Sequence changes in an antibody Fv against a turtle CARD domain-containing protein

Target, a CARD domain-containing protein from Testudinoidea, or one domain of it: FRHSLTILLNPAGSGGKGQQPEPSDSATGKEEEHFVDRYRVQLIERTTPVEPILDLLHGTVLDNEQYQTIRSGSTSQEKMRKLYQLMPSWNKKCKDQFYEALKAKNRFLIEDLEGN

Starting Fv: VH: DVQLQESGPSLVKPSQTLSLTCSVTGDPSKSDDWSWIRKFPGNRLEYMGFVFGKYLTFYNPSLKSRISITRDTSKNQYYLDLNSVTTEDTATYYCANIDLDYWGQGTLVTVSA VL: DIVLTQSPATLSVTPGNSVSLSCRASQSVSQYLHWYQQKSHESPRLLIKYASQRVSGIPSRFSGSGSGTDFTLSINSVETEDFGMYFCQQDWGLVDTFGGGTKLEIK

Predicted complex (target, then binder):
Amino acid sequence: FRHSLTILLNPAGSGGKGQQPEPSDSATGKEEEHFVDRYRVQLIERTTPVEPILDLLHGTVLDNEQYQTIRSGSTSQEKMRKLYQLMPSWNKKCKDQFYEALKAKNRFLIEDLEGN
Amino acid sequence: DVQLQESGPSLVKPSQTLSLTCSVTGDPSKSDDWSWIRKFPGNRLEYMGFVFGKYLTFYNPSLKSRISITRDTSKNQYYLDLNSVTTEDTATYYCANIDLDYWGQGTLVTVSA
Amino acid sequence: DIVLTQSPATLSVTPGNSVSLSCRASQSVSQYLHWYQQKSHESPRLLIKYASQRVSGIPSRFSGSGSGTDFTLSINSVETEDFGMYFCQQDWGLVDTFGGGTKLEIK
């Protein structure tokens, strides 16, 4: 097991936003909330270290400008808040990649949140 | 419960590609998060990289231009390709889960002319 | 990369005596430090995870302590099956790294 939370982010640059997910308020029926949206508060509070997660997403989910901006946060929580400011522009694929690196770097916390 | 087994050639010539297979059995959780590690003569261990889920692949930057890790989920197999090998790539190669608590038995690969 | 330095390189001990093995990290890894045993012709075996948590099935004579940069594996009353190599490993950073190992051998 790994104790700490780990996290992924979205590539920007060329068009990481080309597949904008549907806004939750605009869905015509039930829209399944993504894990990373559901647990936003706990992921912001409990994820540490954040930098390995940013590194895993650099060049895929995050462009270099987004990566450097998020890394500039002085605490894990600040980095996570900056990351979540990008979340509204992410499609499901970006959120899935975020989830995968969270689980790759912090399986224990992710399993705890999933109800284990 | 989970068993991992490495297979592939034991001898590879310099400049060729080293290709290994990891076969996974006994994993009821259907994990898709596996890694490769190697142990050099002299007992130095090096983490090489992993695959995880649908999208995530990580390679140690020391190997980034030479390494590829891929999978065939229908066969529960994971593959290591290491290009352009030299004698310095002589090592015992292990596959393991990402948390490194289940390891295969290891396979020695010698790179020599 | 985070460098893990293990000392001593070789530790000779008479069975029944106790030993301590050291692992020092080049920067803090918090508690993300794990200990492995590897005997001749075997794969590594996880003993201690997260600095101090003994893995199920590992004898109670093994214990771990430390956080940050300095970590210790202790073996109380060493038994003959304990001889072999011991490695520390960290997964705090992006790239997992291992220490150079301590060989535990019979005195």
């Amino acid at each position: 097991f790994r104790h700490s939370l780990t996290i992924l982010l979205n590539p920007a640059g060329s068009g990481g936003k080309g597949q904008q997910p549907e806004p939750s308020d605009s869905a015509t029926g039930k829209e399944e909330e993504h894990f990373v949206d559901r647990y936003r508060v706990q992921l912001i509070e409990r994820t540490t270290p954040v930098e390995p997660i940013l590194d895993l997403l650099h060049g895929t989910v995050l462009d270099n400008e987004q990566y450097q901006t998020i890394r500039s946060g002085s605490t894990s929580q600040e980095k996570m808040r900056k990351l979540y400011q990008l979340m509204p522009s992410w499609n499901k694929k970006c959120k899935d990649q975020f989830y995968e690196a969270l689980k790759a770097k912090n399986r224990f916390l992710i399993e705890d949140l999933e109800g284990n | 419960d989970v068993q991992l087994q490495e297979s592939g050639p034991s001898l590879v010539k310099p400049s060729q590609t080293l290709s290994l297979t990891c076969s996974v059995t006994g994993d009821p959780s259907k994990s898709d998060d596996w890694s490769w590690i190697r142990k050099f003569p002299g007992n130095r261990l090096e983490y090489m990289g992993f695959v995880f889920g649908k999208y995530l692949t990580f390679y140690n930057p020391s190997l980034k231009s030479r390494i590829s890790i891929t999978r065939d989920t229908s066969k529960n197999q994971y593959y290591l390709d290491l290009n352009s090998v030299t004698t310095e790539d002589t090592a015992t190669y292990y596959c393991a889960n990402i948390d490194l608590d289940y390891w295969g038995q290891g396979t020695l690969v010698t790179v020599s002319a | 990369d985070i460098v893990l330095t293990q000392s001593p390189a070789t530790l000779s001990v008479t069975p029944g005596n106790s030993v301590s093995l050291s692992c020092r990290a080049s920067q803090s890894v918090s508690q993300y430090l794990h200990w492995y045993q590897q005997k001749s012709h075997e794969s590594p075996r996880l003993l201690i995870k997260y600095a101090s948590q003994r893995v199920s099935g590992i004898p109670s004579r093994f214990s771990g302590s430390g956080s940050g940069t300095d970590f210790t594996l202790s073996i109380n009353s060493v038994e003959t099956e304990d001889f072999g190599m011991y490695f520390c490993q960290q997964d705090w950073g992006l790239v997992d790294t291992f220490g150079g190992g301590t060989k535990l051998e019979i005195k």

The site comprises target helix residues Pro52, Asp55 and Leu56, the nearby loop residues Thr48 and Pro49, and a largely helical stretch from Lys93 to Phe108. Binder residues are marked HC (heavy chain) or LC (light chain) and are numbered sequentially along each chain; unmarked residues belong to the target. All structures and effects on binding are computed predictions, not measurements. Each candidate is made from, and compared with, the best design so far, called the parent.

1. HC G53D places an acidic side chain in CDR-H2, where the glycine only grazes Glu100. Compared with the parent, it produces much looser predicted binding, and the change is dropped. The candidate cannot be placed reliably on the target. Crowding, repulsion from Glu100 or loss of a backbone shape that needs glycine could each be responsible.

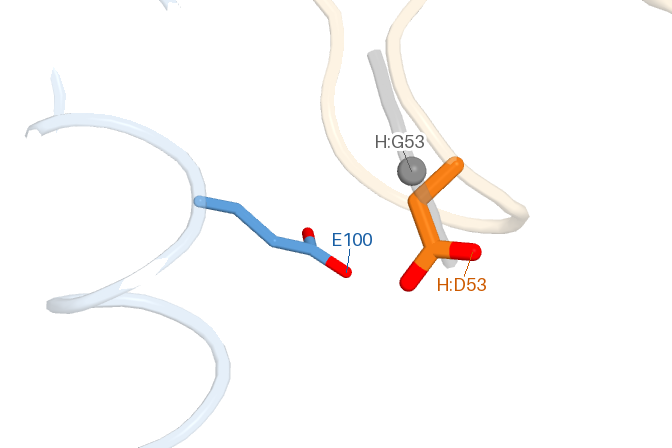
HC G53D is overlaid on the parent's pose beside Glu100, with the old residue gray, the new one orange and the target blue. In every panel, a dashed line is a polar contact in that particular model; the text goes by what most predictions agree on, which may be fewer bonds.

2. LC Q31E adds a charge at a CDR-L1 position with no stable target contact. The predicted call is that it reduces binding, so the parent stays. The glutamate also makes no lasting contact, while the Fv shifts and HC Asp32 gains a salt bridge to Arg107. These contacts do not explain the loss.

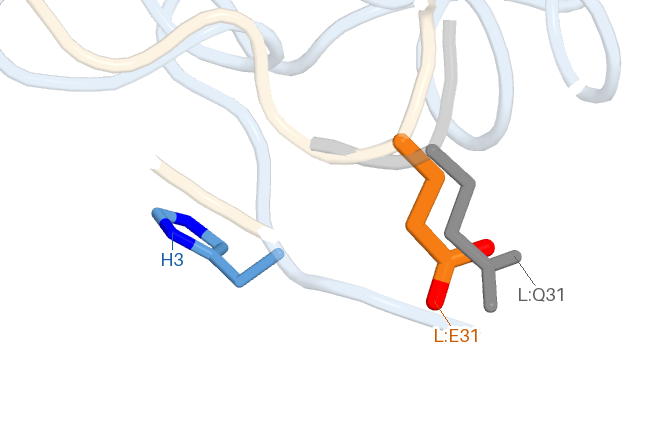
LC Q31E is shown with target His3.

3. HC I98H replaces a CDR-H3 isoleucine that rests against Ala104. The model estimates that it boosts binding, and the candidate becomes the parent. In an adjusted pose, histidine keeps that packing and adds a hydrogen bond to the Ala104 backbone. The gain probably comes from a ring that can both cover a small side chain and pair with the main chain.

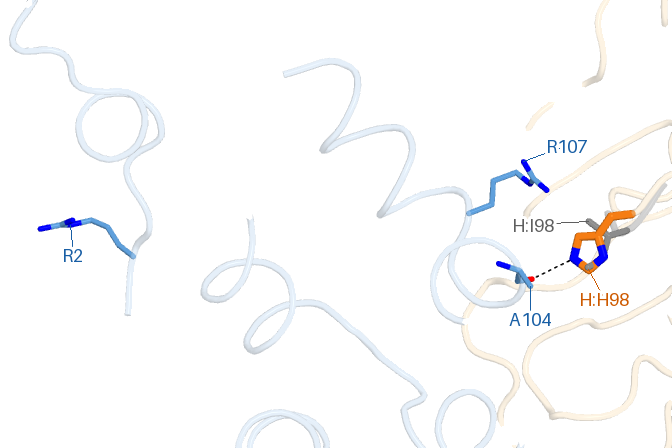
HC I98H is shown with target Arg2, Ala104 and Arg107.

4. HC H98V substitutes a small branched residue for the histidine that packs and hydrogen-bonds at Ala104. Modelled binding is looser than the parent's, and histidine is retained. Valine scarcely reaches Ala104 and has no polar group for its backbone, which likely explains the loss. A new hydrogen bond from LC Tyr32 to the Thr48 backbone, in a shifted pose, does not compensate.

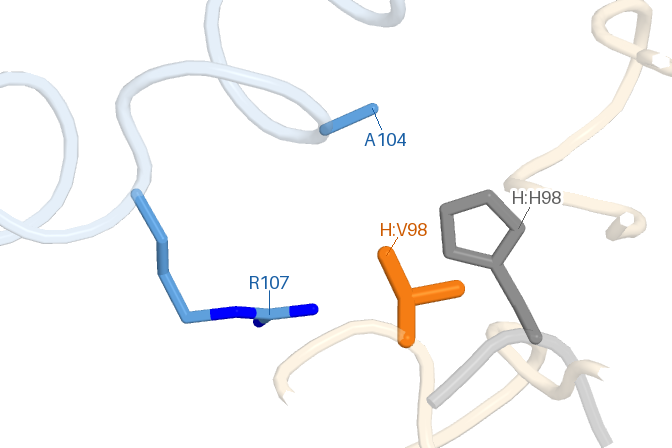
HC H98V is shown with target Ala104 and Arg107.

5. LC L94E changes a CDR-L3 leucine lying against Pro52, Asp55 and target Leu56. The prediction is that it sharply reduces binding, so leucine stays. No dependable pose emerges from which to read contacts. A carboxylate plausibly suits this patch poorly, since it would be partly buried by nonpolar residues next to the like charge of Asp55.

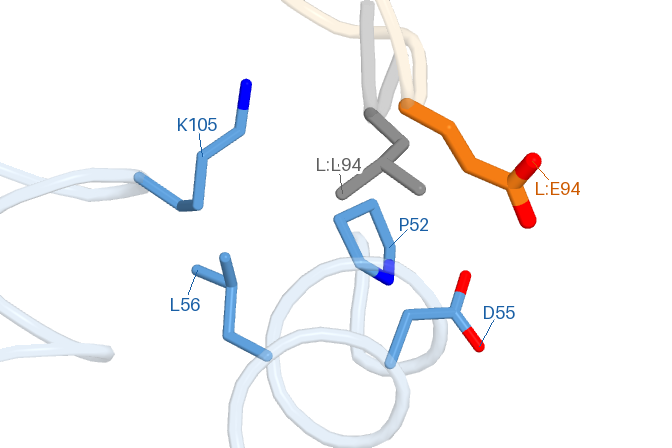
LC L94E is overlaid on the parent's pose with target Pro52, Asp55, Leu56 and Lys105.

6. LC Y32R and LC W92Y are made together. The old tyrosine brushes Lys105 and Asn106, and the tryptophan covers Thr48 and Pro49. The model estimates that the pair strengthens binding, and both are carried forward. As the pose moves, LC Arg32 hydrogen-bonds to Asn106 and the backbones of Thr48 and Lys105, while LC Tyr92 keeps the Pro49 contact. Arginine's reach and multiple donors may help it span both parts of the site, but neither change can be credited alone.

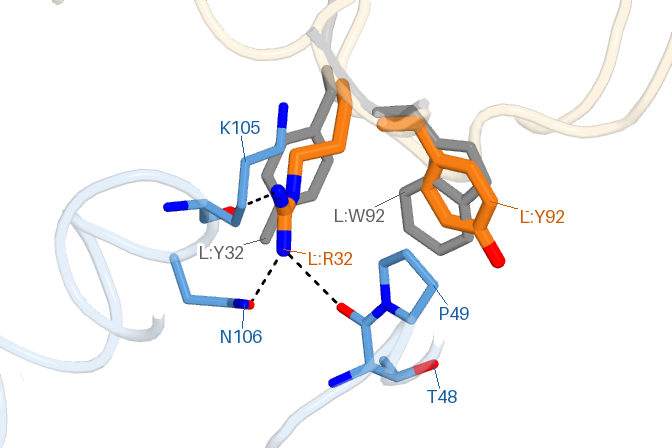
LC Y32R and LC W92Y are shown with target Thr48, Pro49, Lys105 and Asn106.

7. HC L56M alters a CDR-H2 leucine that contacts target Leu56 and Glu100 and bonds to Glu100 through its own backbone. It produces roughly equivalent predicted binding and is not adopted. Methionine preserves these interactions in a shifted pose and also reaches Gln97 and Ala101. The added contact seems to be worth little, perhaps because a flexible side chain costs more to hold still.

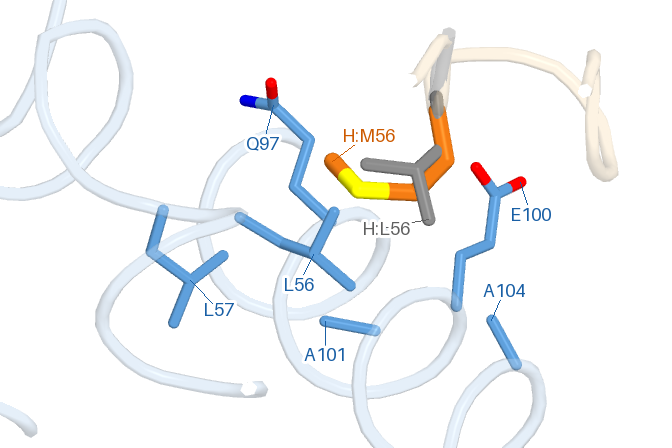
HC L56M is shown with target Leu56, Leu57, Gln97, Glu100, Ala101 and Ala104.

8. LC Y50D replaces a CDR-L2 tyrosine in glancing contact with Phe108. The predicted call is that it does little to binding, and the parent stands. The pose shifts, and aspartate finds no consistent partner. The ring apparently contributes little in this parent.

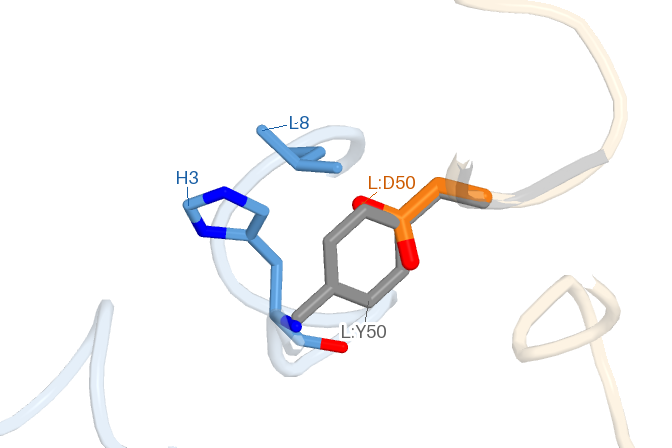
LC Y50D is shown with target His3 and Leu8, with the parent overlaid on the candidate's pose.

9. HC L56I moves the branch point of the leucine that meets target Leu56 and Glu100. The model estimates essentially unchanged binding, so leucine remains. Although the Fv repositions, isoleucine holds both contacts and the backbone bond to Glu100, and also touches Ala101. As with methionine, the exact shape of the nonpolar side chain appears unimportant.

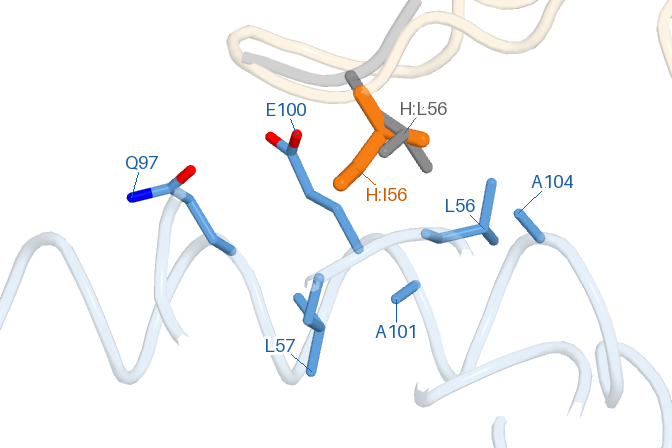
HC L56I is shown with target Leu56, Leu57, Gln97, Glu100, Ala101 and Ala104.

10. HC F52W and LC G93L enlarge two interface residues. The phenylalanine lies across Glu100, Lys103, Ala104 and Arg107, and the glycine backbone bonds to Lys105. Together they produce much looser predicted binding and are discarded. Both new residues keep the old contacts, and tryptophan adds a hydrogen bond to the Glu100 backbone. However, the pose changes: HC Leu56 loses its backbone bond to Glu100, HC Phe58 leaves target Leu56, and LC Leu94 leaves Asp55. Extra bulk at either or both positions probably levers these neighbours away.

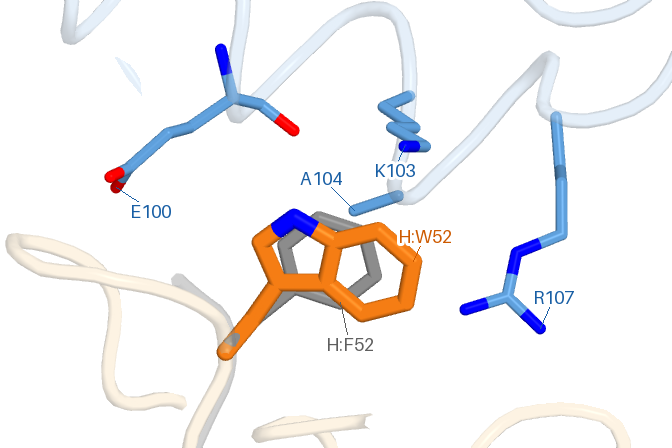
HC F52W is shown with target Glu100, Lys103, Ala104 and Arg107, with the parent overlaid on the candidate's pose.

11. LC L94Q puts a neutral amide in place of the leucine on Pro52, Asp55 and target Leu56. The prediction is that it reduces binding, and it is not kept. In the altered pose, glutamine packs only against Asp55 and bonds to Lys105 through its backbone, while LC Asp96 loses its salt bridge to Lys105. Giving up nonpolar contact here seems costly even without an added charge.

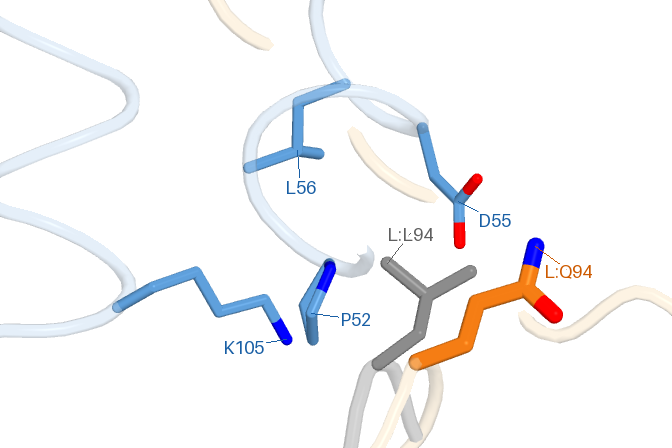
LC L94Q is shown with target Pro52, Asp55, Leu56 and Lys105.

12. HC D33G removes a CDR-H1 side chain that forms a salt bridge with Arg107. The model estimates that it boosts binding, and the candidate becomes the parent. Glycine has no persistent target contact, but adjacent HC Asp32 gains a salt bridge to Lys103, and Arg107 still pairs with HC Asp99. The lost bridge may have been dispensable, and a more flexible loop may let HC Asp32 reach its new partner.

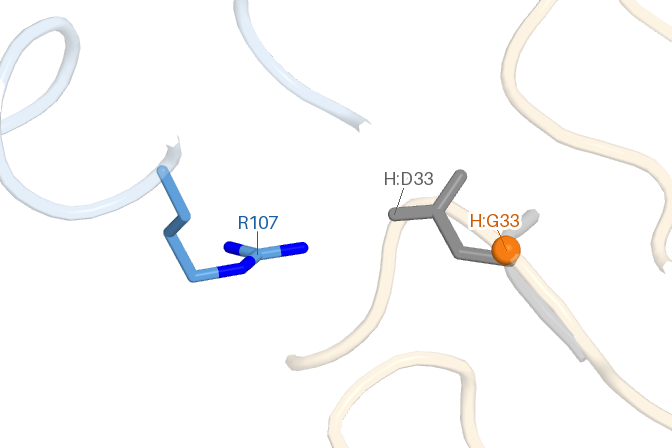
HC D33G is shown with target Arg107.

13. LC L94Y introduces an aromatic ring where leucine meets Pro52, Asp55 and target Leu56. Computed binding is far looser than the parent's, so leucine is retained. Tyrosine packs against Asp55 alone and makes a backbone bond to Lys105, but that lysine loses its bond to the LC Asp91 backbone and its salt bridge with LC Asp96. Taken with glutamate and glutamine, this suggests that the patch needs a compact, nonpolar side chain.

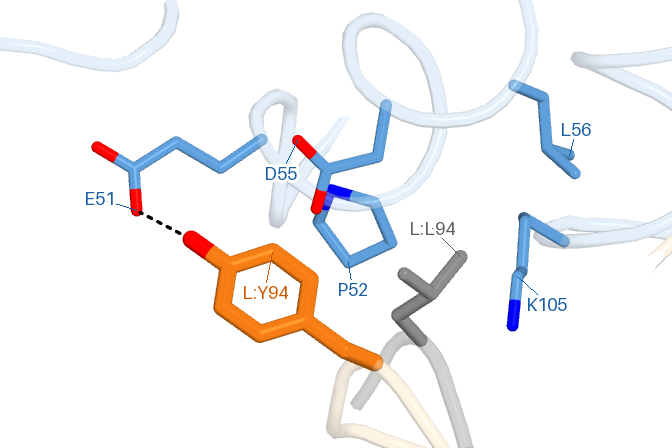
LC L94Y is shown with target Glu51, Pro52, Asp55, Leu56 and Lys105.

14. LC V55M lengthens a CDR-L2 residue that does not engage the target. The predicted call is that it leaves binding about the same, and the parent is kept. Methionine also stays off the interface, which probably accounts for the result.

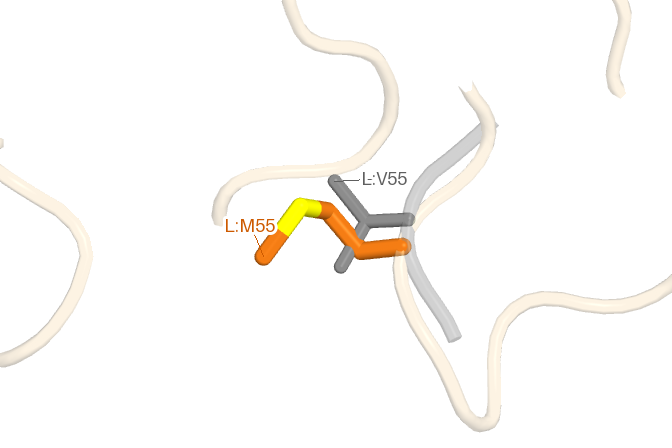
LC V55M is shown with no target residue near enough to draw.

15. LC S52T adds a methyl group to another CDR-L2 residue without a regular target partner. The model estimates no appreciable change in binding, and serine stays. Threonine likewise makes no stable contact, so this conservative change presumably has little to act on.

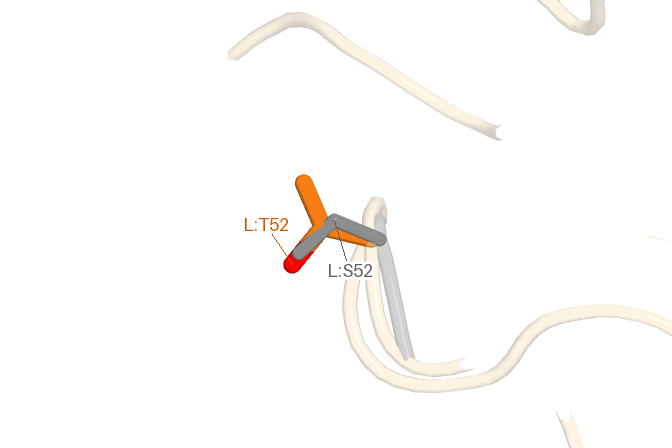
LC S52T is shown with the parent overlaid on the candidate's pose and no target residue in range.

16. HC S29H and HC L56V are combined. The CDR-H1 serine has no sustained contact, whereas the leucine touches target Leu56, Glu100 and Ala101. The pair produces about equivalent predicted binding and is not adopted. Despite a shift in pose, histidine remains unengaged, and valine keeps the leucine's packing and backbone bond to Glu100. This fits a tolerant HC position 56, although valine is not tested alone.

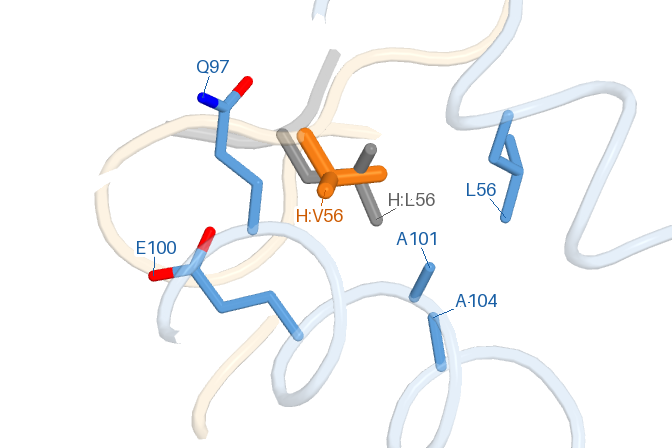
HC L56V is shown with target Leu56, Gln97, Glu100, Ala101 and Ala104.

The best design carries HC D33G, HC I98H, LC Y32R and LC W92Y. Its interface is modelled with confidence, and its predicted binding is far better than that of the starting Fv.

Final Fv: VH: DVQLQESGPSLVKPSQTLSLTCSVTGDPSKSDGWSWIRKFPGNRLEYMGFVFGKYLTFYNPSLKSRISITRDTSKNQYYLDLNSVTTEDTATYYCANHDLDYWGQGTLVTVSA VL: DIVLTQSPATLSVTPGNSVSLSCRASQSVSQRLHWYQQKSHESPRLLIKYASQRVSGIPSRFSGSGSGTDFTLSINSVETEDFGMYFCQQDYGLVDTFGGGTKLEIK

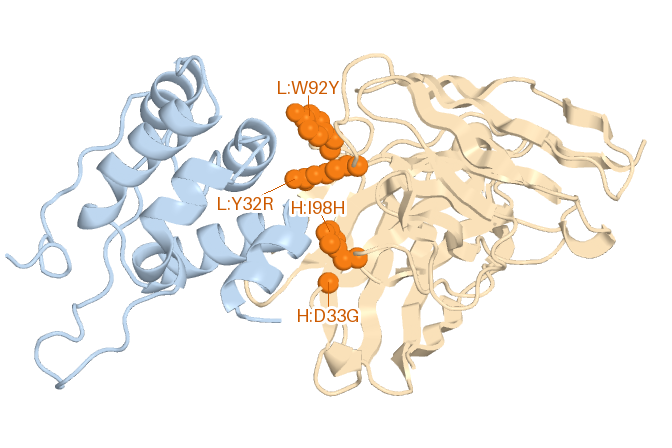
The whole final complex is shown with the target pale blue, the binder pale orange and side chains that differ from the start as orange spheres.

Against this target, the predictions favor a binder that combines nonpolar packing with backbone hydrogen bonds around the helix bearing Glu100 and Ala104. HC Phe50, HC Phe52, HC Tyr55 and HC Phe58 supply aromatic cover for that helix and target Leu56, while the backbone of HC residues 54 to 56 holds Glu100. HC position 98 does best with histidine, which both packs on Ala104 and bonds to its backbone. HC position 56 accepts several medium-sized nonpolar side chains.

On the light chain, the predictions favor leucine at LC position 94, against Pro52, Asp55 and target Leu56, and the pairing of a long hydrogen-bond donor, LC Arg32, with LC Tyr92 on Pro49. Lys105 is held by LC Asp96 and the backbones of LC Asp91 and LC Gly93. Lys103 and Arg107 also take acidic partners, HC Asp32 and HC Asp99, though glycine is preferred to a further aspartate at HC position 33.

The modelled results argue against charged, polar or bulky aromatic residues at LC position 94, valine at HC position 98, aspartate in place of HC Gly53, and enlarging HC Phe52 and LC Gly93 together. Glutamate at LC position 31 is also disfavored, for no evident reason, and the CDR-L2 changes examined make little predicted difference.